Substitutions in a nanobody designed against a BrnT family toxin

Target, a BrnT family toxin from Pseudomonadota: MSFEEAKSVFLDERAKLIDDPDHSDDEERFVLLGLSRTLRLLVVCHCYRSEGNIIRIISARKASSHEAKSYP

Starting binder, a 120-residue nanobody (VHH): QLQLVESGGGLVQAGGSLRLSCTASGRIAYAGWFRQGPGKEREFVAHIVFNGGSTYYADSVKGRFTISRDNAKNTLYLQMNSLKSEDTAVYYCAAEYIGPDSPDYLDVSWGKGTRVTVSS

Here is the predicted structure of the unmutated complex.
């Protein structure tokens, strides 16, 4: 999964913010479920770095069929 | 570059309400509010995906704060109800911007902030 594809999810106007149930450290992480530029439904975990000046993508993967049901 | 200007801050009594606005110079897709209290690190308050309206809140503000938007005005709002002294902070809006040399991350534009003081 390229980071360019994962970044494109942030432009999906229909993306959904979902909980990260595995969040347990001091760094706040956020999860977007959305369509990439190549029309794949991805789950993109990200955080703020550099005093908030950037968003870093921690991971990106294809959504499961269960997760896909929550996409509008 | 996206320019963001916050407004609506002020002095309010505990239990009161206040509405913050953030006007952007261009289209917003993914944006949010953060705050920094005296002597504290900046902390997350709320996120919104603009057109779909999906939202996510910090636990400390759930049920009291509502993030919303007006797509026609490129404006982000934060409605703050049941305010507590702990909510005293400078509030910042933030929106993502994709930089030309950032393959692993997205650039974020920030407003300069609007001050909210909650008196007891």
């Amino acid at each position: 999964m390229s980071f360019e594809e994962a970044k494109s999810v942030f432009l999906d106007e229909r993306a959904k913010l979902i909980d990260d149930p595995d969040h347990s450290d001091d760094e706040e992480r956020f999860v977007l479920l959305g369509l990439s530029r190549t029309l794949r439904l991805l789950v993109v975990c990200h955080c703020y770095r550099s005093e908030g000046n950037i968003i870093r993508i921690i991971s990106a993967r294809k959504a499961s069929s269960h997760e896909a049901k929550s996409y509008p | 570059q996206l320019q963001l200007v916050e407004s609506g801050g002020g002095l309010v009594q505990a239990g009161g309400s206040l509405r913050l606005s953030c006007t952007a110079s261009g289209r917003i897709a993914y944006a949010g509010w953060f705050r920094q209290g005296p002597g504290k690190e900046r902390e997350f308050v709320a996120h919104i995906v603009f057109n779909g309206g999906s939202t996510y809140y910090a636990d400390s503000v759930k049920g009291r704060f509502t993030i919303s938007r007006d797509n026609a005005k490129n404006t982000l709002y934060l409605q703050m109800n049941s305010l507590k002294s702990e909510d005293t902070a400078v509030y910042y809006c933030a929106a993502e911007y994709i930089g030309p040399d950032s393959p692993d991350y997205l650039d974020v534009s920030w407003g300069k902030g609007t001050r909210v003081t909650v008196s007891s």

The site combines a nonpolar surface, formed by target F10, L11, L17, F30, L32, Y48 and I55, with the acidic loop residue E13 and the accessible backbone of the strand from N53 to I55. Residues are numbered sequentially along each chain, not by an antibody scheme. All structures and outcomes are computed predictions, with no experimental confirmation. Each round is compared with the parent sequence, the best design up to that point.

In round 1, A29I is predicted to boost binding greatly. Binder A29 only grazes target F10, whereas isoleucine packs against target L11 and E13. Binder F44 and V49 also gain contacts, with target E28 and E13 respectively. The larger side chain probably fills space that alanine leaves empty, and A29I enters the parent sequence.

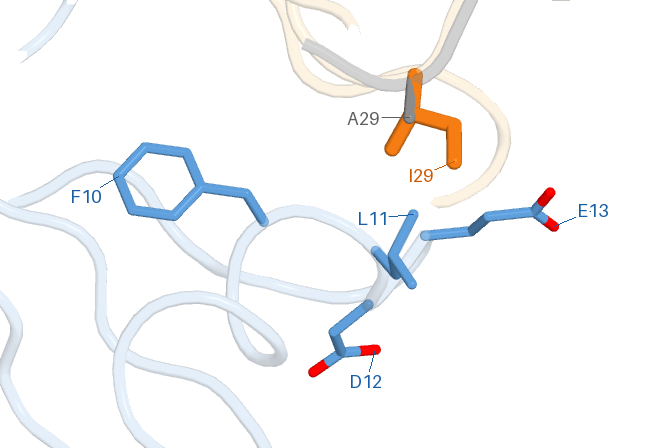
A29I with target F10, L11, D12 and E13, showing the old side chain in gray, the new one in orange and target residues in blue. Each close-up shows one of several predicted models, with close polar atoms joined by dashes; the description keeps to bonds found in a majority of the models.

Round 2 pairs Y30F with V108S, and predicted binding is greatly reduced. Binder Y30 lies against target F10, L17, L32, H46 and I55 and hydrogen-bonds to H46, while binder V108 contacts target Y48, N53, I54 and I55. The variant cannot be placed reliably on the target. Loss of the tyrosine hydroxyl, loss of valine's nonpolar surface, or both could be responsible.

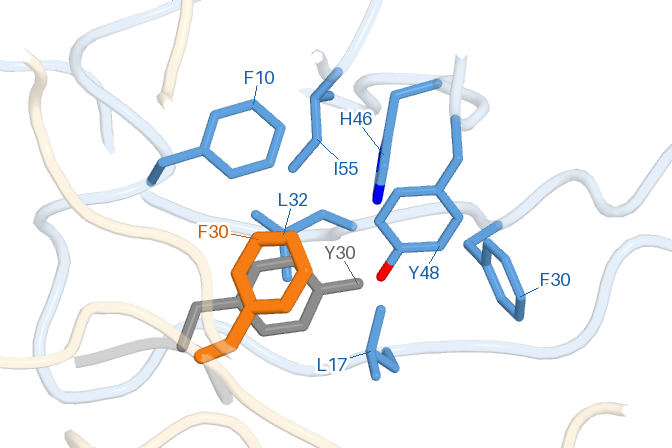
Binder Y30F with target F10, L17, F30, L32, H46, Y48 and I55.

P100S and D104H, combined in round 3, leave predicted binding essentially unchanged. Binder P100 has no persistent contact, while S100 makes a backbone hydrogen bond with target K7. Binder H104 keeps the aspartate's packing against target F3 but exchanges its salt bridge to target R56 for a main-chain hydrogen bond with I57. Gains and losses may balance, and the parent sequence is retained.

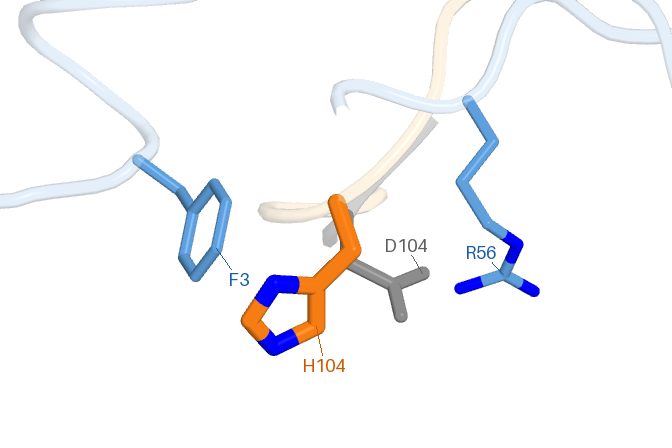
D104H, from the paired substitution, with target F3 and R56.

D104H alone, in round 4, is predicted to diminish binding. The salt bridge to target R56 disappears and the histidine scarcely reaches target F3, which plausibly accounts for the decline. Binder W110 also shifts from target G52 to Y48 and N53.

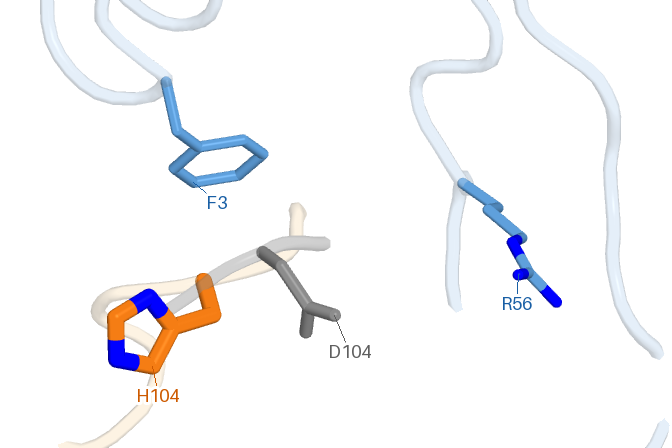
D104H with target F3 and R56.

With Y30R in round 5, predicted binding is sharply reduced. No dependable arrangement of the complex emerges. The tyrosine sits among largely hydrophobic target residues, where a charged arginine is probably costly to bury.

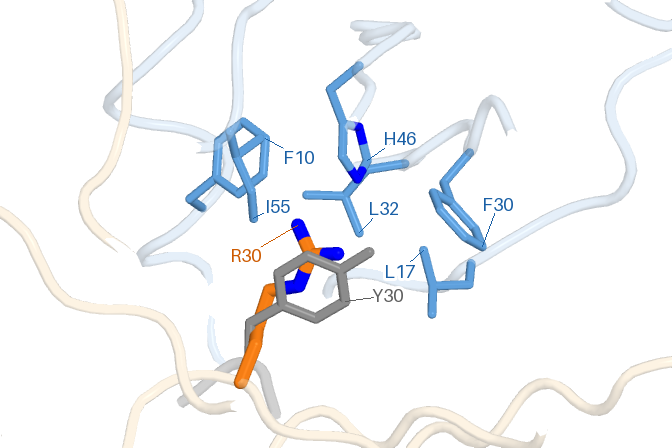
Binder Y30R with target F10, L17, F30, L32, H46 and I55.

Round 6 makes P100S alone, which reduces predicted binding. The backbone hydrogen bond with target K7 forms again, but binder I29 and V49 lose their packing against target E13, and binder Y30 loses target L32. Removing the rigid proline may unsettle the wider interface. The contacts do not clearly explain why P100S and D104H are unfavorable separately yet neutral together.

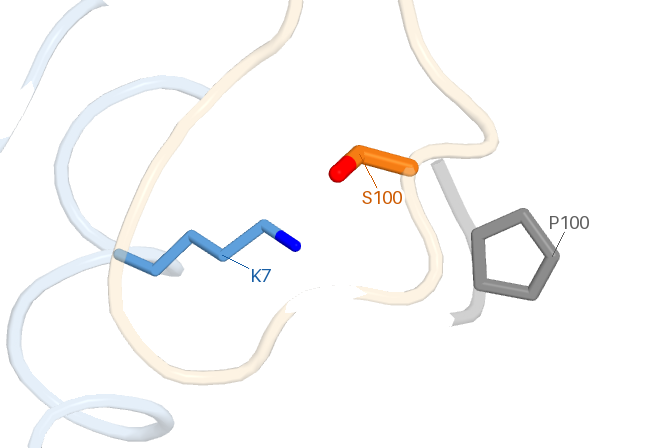
P100S with target K7, with the old binder laid onto the new pose.

In round 7, F50K has little effect on predicted binding. Binder F50 only brushes target E13, whereas lysine packs against it and forms a salt bridge. However, the main-chain hydrogen bond between binder G52 and target E13 is lost, perhaps cancelling the gain. The substitution is not kept.

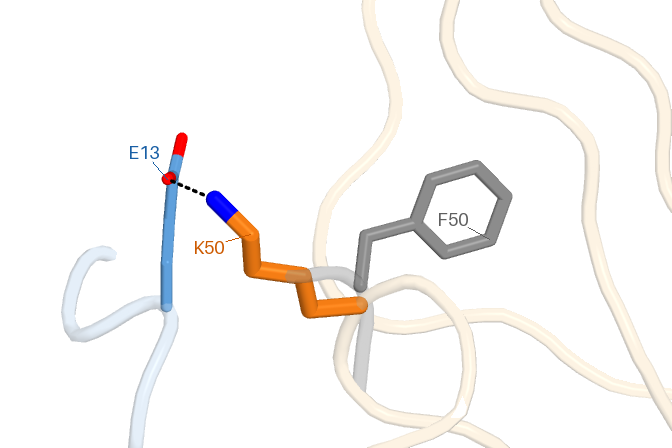
F50K with target E13.

V108S by itself, in round 8, is predicted to diminish binding severely. Binder V108 combines side-chain packing with a main-chain hydrogen bond to target N53, and the serine variant has no reliable binding mode. Serine is probably too small and polar to cover target Y48, I54 and I55.

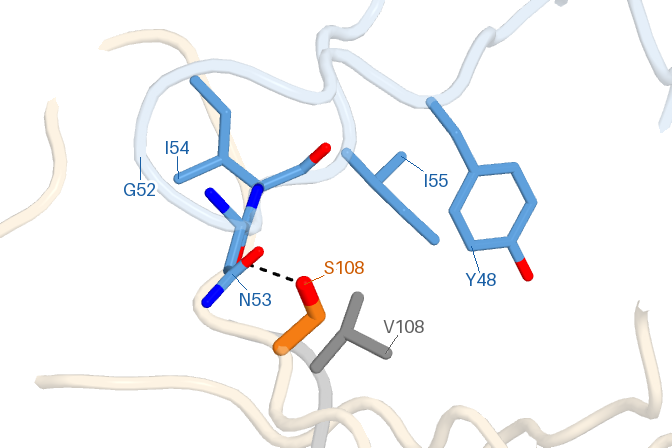
V108S with target Y48 and G52 to I55.

Round 9 introduces Y30W and Y56H, greatly reducing predicted binding. In the parent sequence, binder Y56 rests on target L17 and D19 and hydrogen-bonds to D19. The variant's placement is too uncertain to assign contacts. Tryptophan may crowd the space around target H46, and histidine may fall short of D19, but the effects cannot be separated.

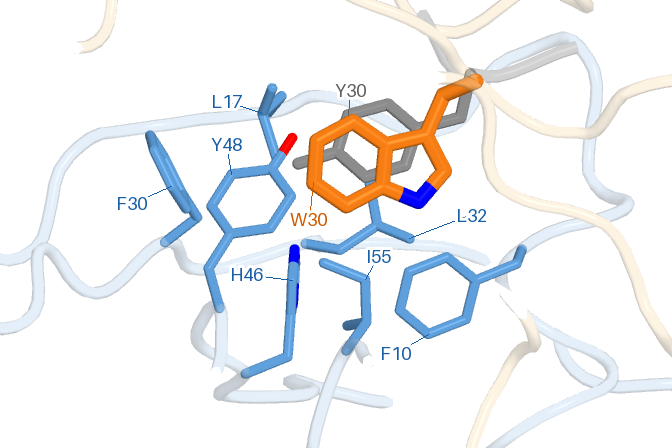
Binder Y30W with target F10, L17, F30, L32, H46, Y48 and I55.

In round 10, V108I reduces predicted binding. Isoleucine contacts the same target residues as valine and preserves the main-chain bond to target N53, so the contacts do not explain the result. The extra carbon may strain a close fit.

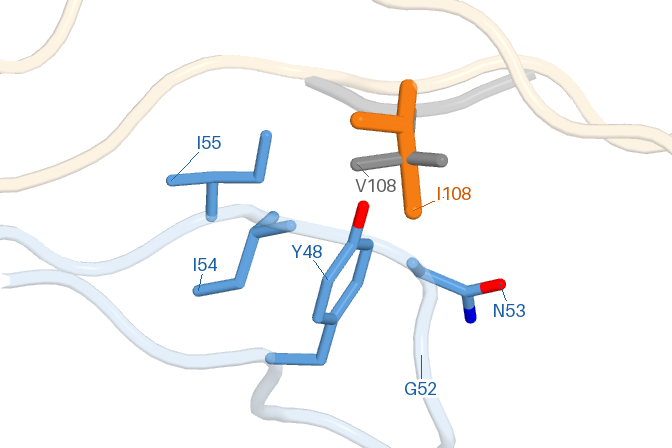
V108I with target Y48 and G52 to I55.

Round 11 combines Y97D with D104H, and predicted binding is improved. Binder position 97 has no persistent target contact as either residue, while H104 again gives up the salt bridge to target R56 and most contact with F3. Since D104H alone is unfavorable in the same parent sequence, the gain points to Y97D, at least alongside H104. An effect on loop shape or overall charge is possible, but the contacts offer no explanation. Both substitutions are carried forward.

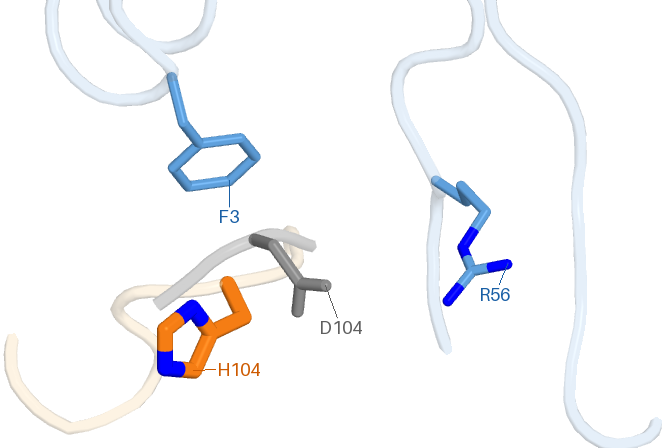
D104H, made together with Y97D, with target F3 and R56.

Y30L and V49T, in round 12, are together predicted to diminish binding greatly. The complex is no longer modelled with confidence. Leucine lacks the ring and hydroxyl that binder Y30 presents to target H46, and threonine adds polarity where binder V49 meets target E13, A15 and L17. Either change could contribute.

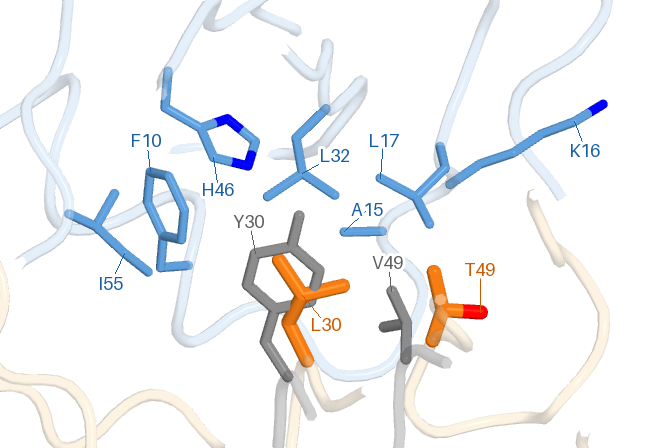
Y30L and V49T with target F10, A15, K16, L17, L32, H46 and I55.

After V108G in round 13, predicted binding is much reduced. Glycine retains only a glancing contact with target I54, losing valine's packing and its main-chain bond to target N53. Binder R27 and I29 also disengage from target E13, suggesting that the valine helps position the whole binder.

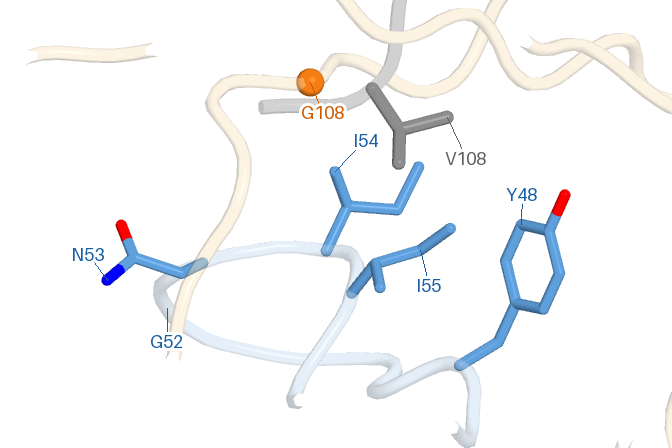
V108G with target Y48 and G52 to I55.

In round 14, V108F is predicted to diminish binding. Phenylalanine still covers target Y48, I54 and I55 and bonds to the N53 backbone, but no longer packs against N53. Binder R42 also loses its hydrogen bond to target E51. The ring appears to offer suitable chemistry in a less suitable shape.

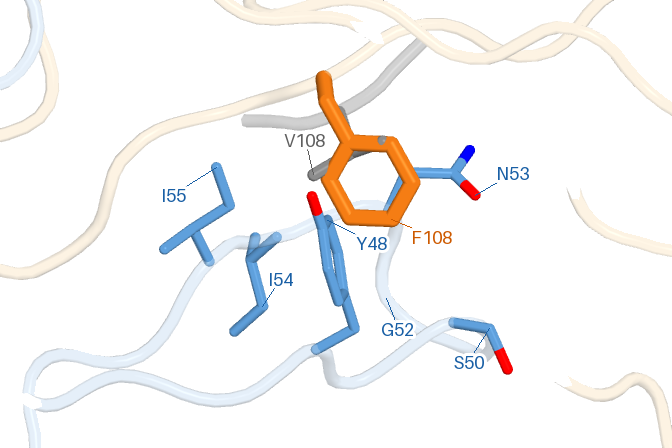
V108F with target Y48, S50 and G52 to I55.

Round 15 makes V108S in the parent sequence that now carries Y97D and D104H, and predicted binding is again greatly reduced. Here serine hydrogen-bonds to the backbone of target G52 and N53, but of valine's packing partners it keeps only I55. The added polar bonds apparently cannot replace the lost nonpolar contact.

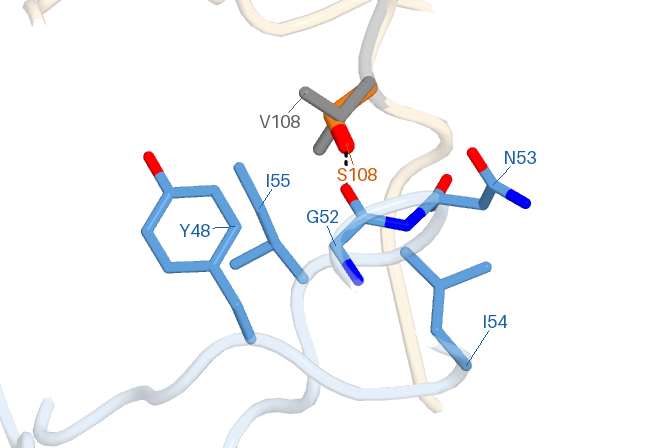
V108S in the updated parent sequence, with target Y48 and G52 to I55.

V108H, in round 16, sharply reduces predicted binding. Unlike the valine and phenylalanine versions, this variant finds no well-defined position on the target. Because the larger phenylalanine does less harm, histidine's polarity is a likelier cause than its size alone.

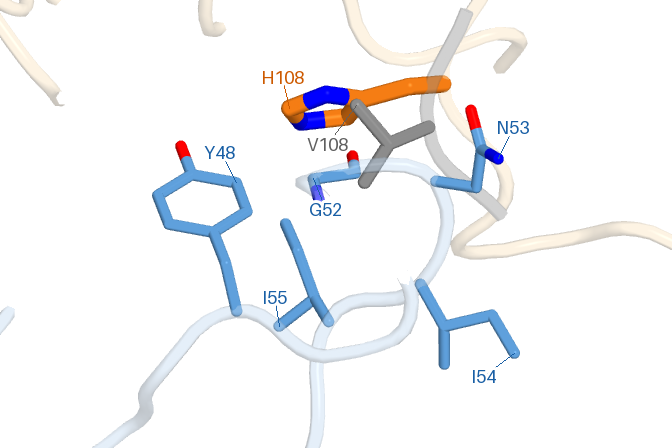
V108H with target Y48 and G52 to I55.

In round 17, D107Q is predicted to boost binding. Binder D107 lightly touches target N53 and I54, and glutamine only skims N53. Elsewhere, binder N51 gains a hydrogen bond to target E13. Removing a negative charge may help, although the local contacts do not explain the gain. D107Q joins the parent sequence.

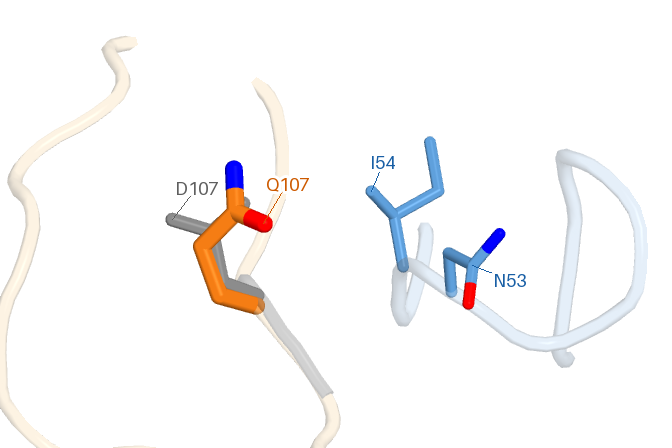
D107Q with target N53 and I54.

Round 18 pairs Y30T with G52R, and predicted binding is severely reduced. The variant's contacts cannot be assigned reliably. Threonine is probably too short to span the surface that tyrosine covers, and arginine may distort the loop where binder G52 bonds to the backbone of target E13. Neither effect is isolated.

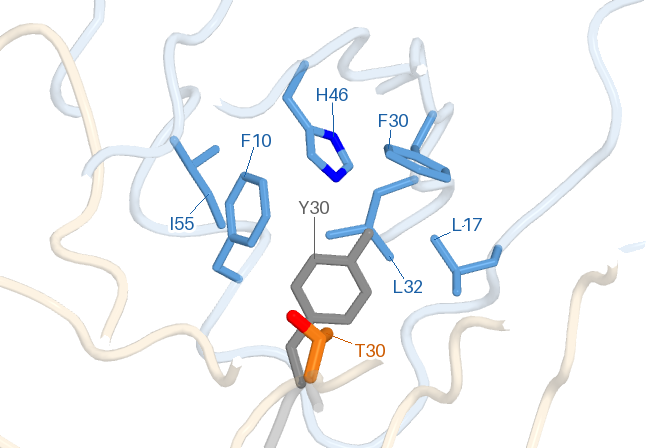
Binder Y30T with target F10, L17, F30, L32, H46 and I55.

Y30E with N51D, in round 19, is predicted to diminish binding greatly. No trustworthy bound structure is obtained. Glutamate would bring charge to the hydrophobic surroundings of binder Y30, and aspartate could repel target E13, to which binder N51 hydrogen-bonds. Their separate contributions are unknown.

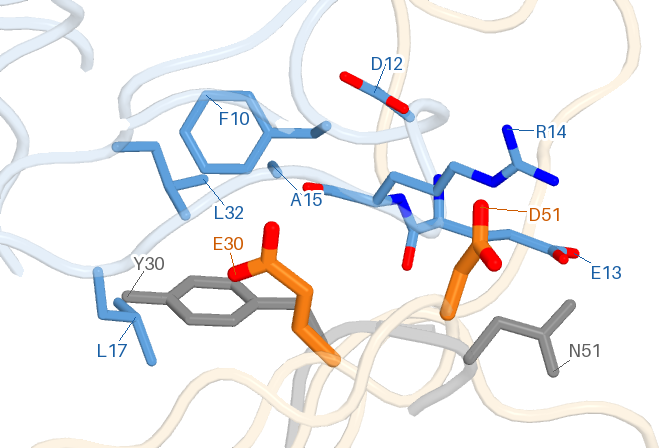
Y30E and N51D with target F10, D12 to A15, L17 and L32, with the variant laid onto the earlier design's pose.

The best design overall is that of round 17. It carries A29I, Y97D, D104H and D107Q, its interface is modelled with confidence, and its predicted binding is greatly improved over the start.

Final binder: QLQLVESGGGLVQAGGSLRLSCTASGRIIYAGWFRQGPGKEREFVAHIVFNGGSTYYADSVKGRFTISRDNAKNTLYLQMNSLKSEDTAVYYCAAEDIGPDSPHYLQVSWGKGTRVTVSS

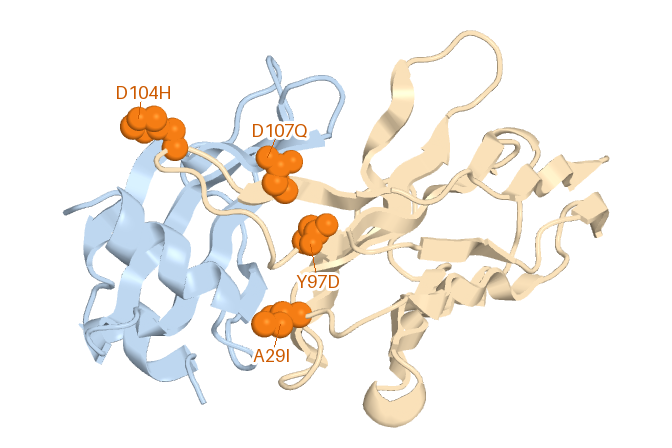
The final complex, with the target in pale blue, the binder in pale orange and side chains that differ from the start as orange spheres.

Against this target, the predictions favor closely fitted nonpolar packing supported by main-chain hydrogen bonds. Binder position 108 is best served by valine, which covers target Y48, I54 and I55 and, with binder L106, pairs with the backbone of the target strand. Larger hydrophobic residues there reduce predicted binding, and glycine or the polar residues tried reduce it far more. At binder position 30, the predictions favor tyrosine, with its ring among target F10, L17, L32 and I55 and a hydrogen bond to H46. Every variant replacing it fares far worse, although only arginine is tested alone. At binder position 29, isoleucine, which reaches target L11 and E13, is strongly preferred to alanine.

Around this core, the favored design keeps binder R27, N51 and G52 engaged with target E13, and binder V49 and Y56 against target L17. It also retains binder P100 and carries Q107 and the pairing of D97 with H104, all of which make little direct contact. The predictions argue against placing charge in the hydrophobic core or trading its packing for hydrogen bonds, and they show no benefit from a new salt bridge that comes at the expense of a main-chain bond.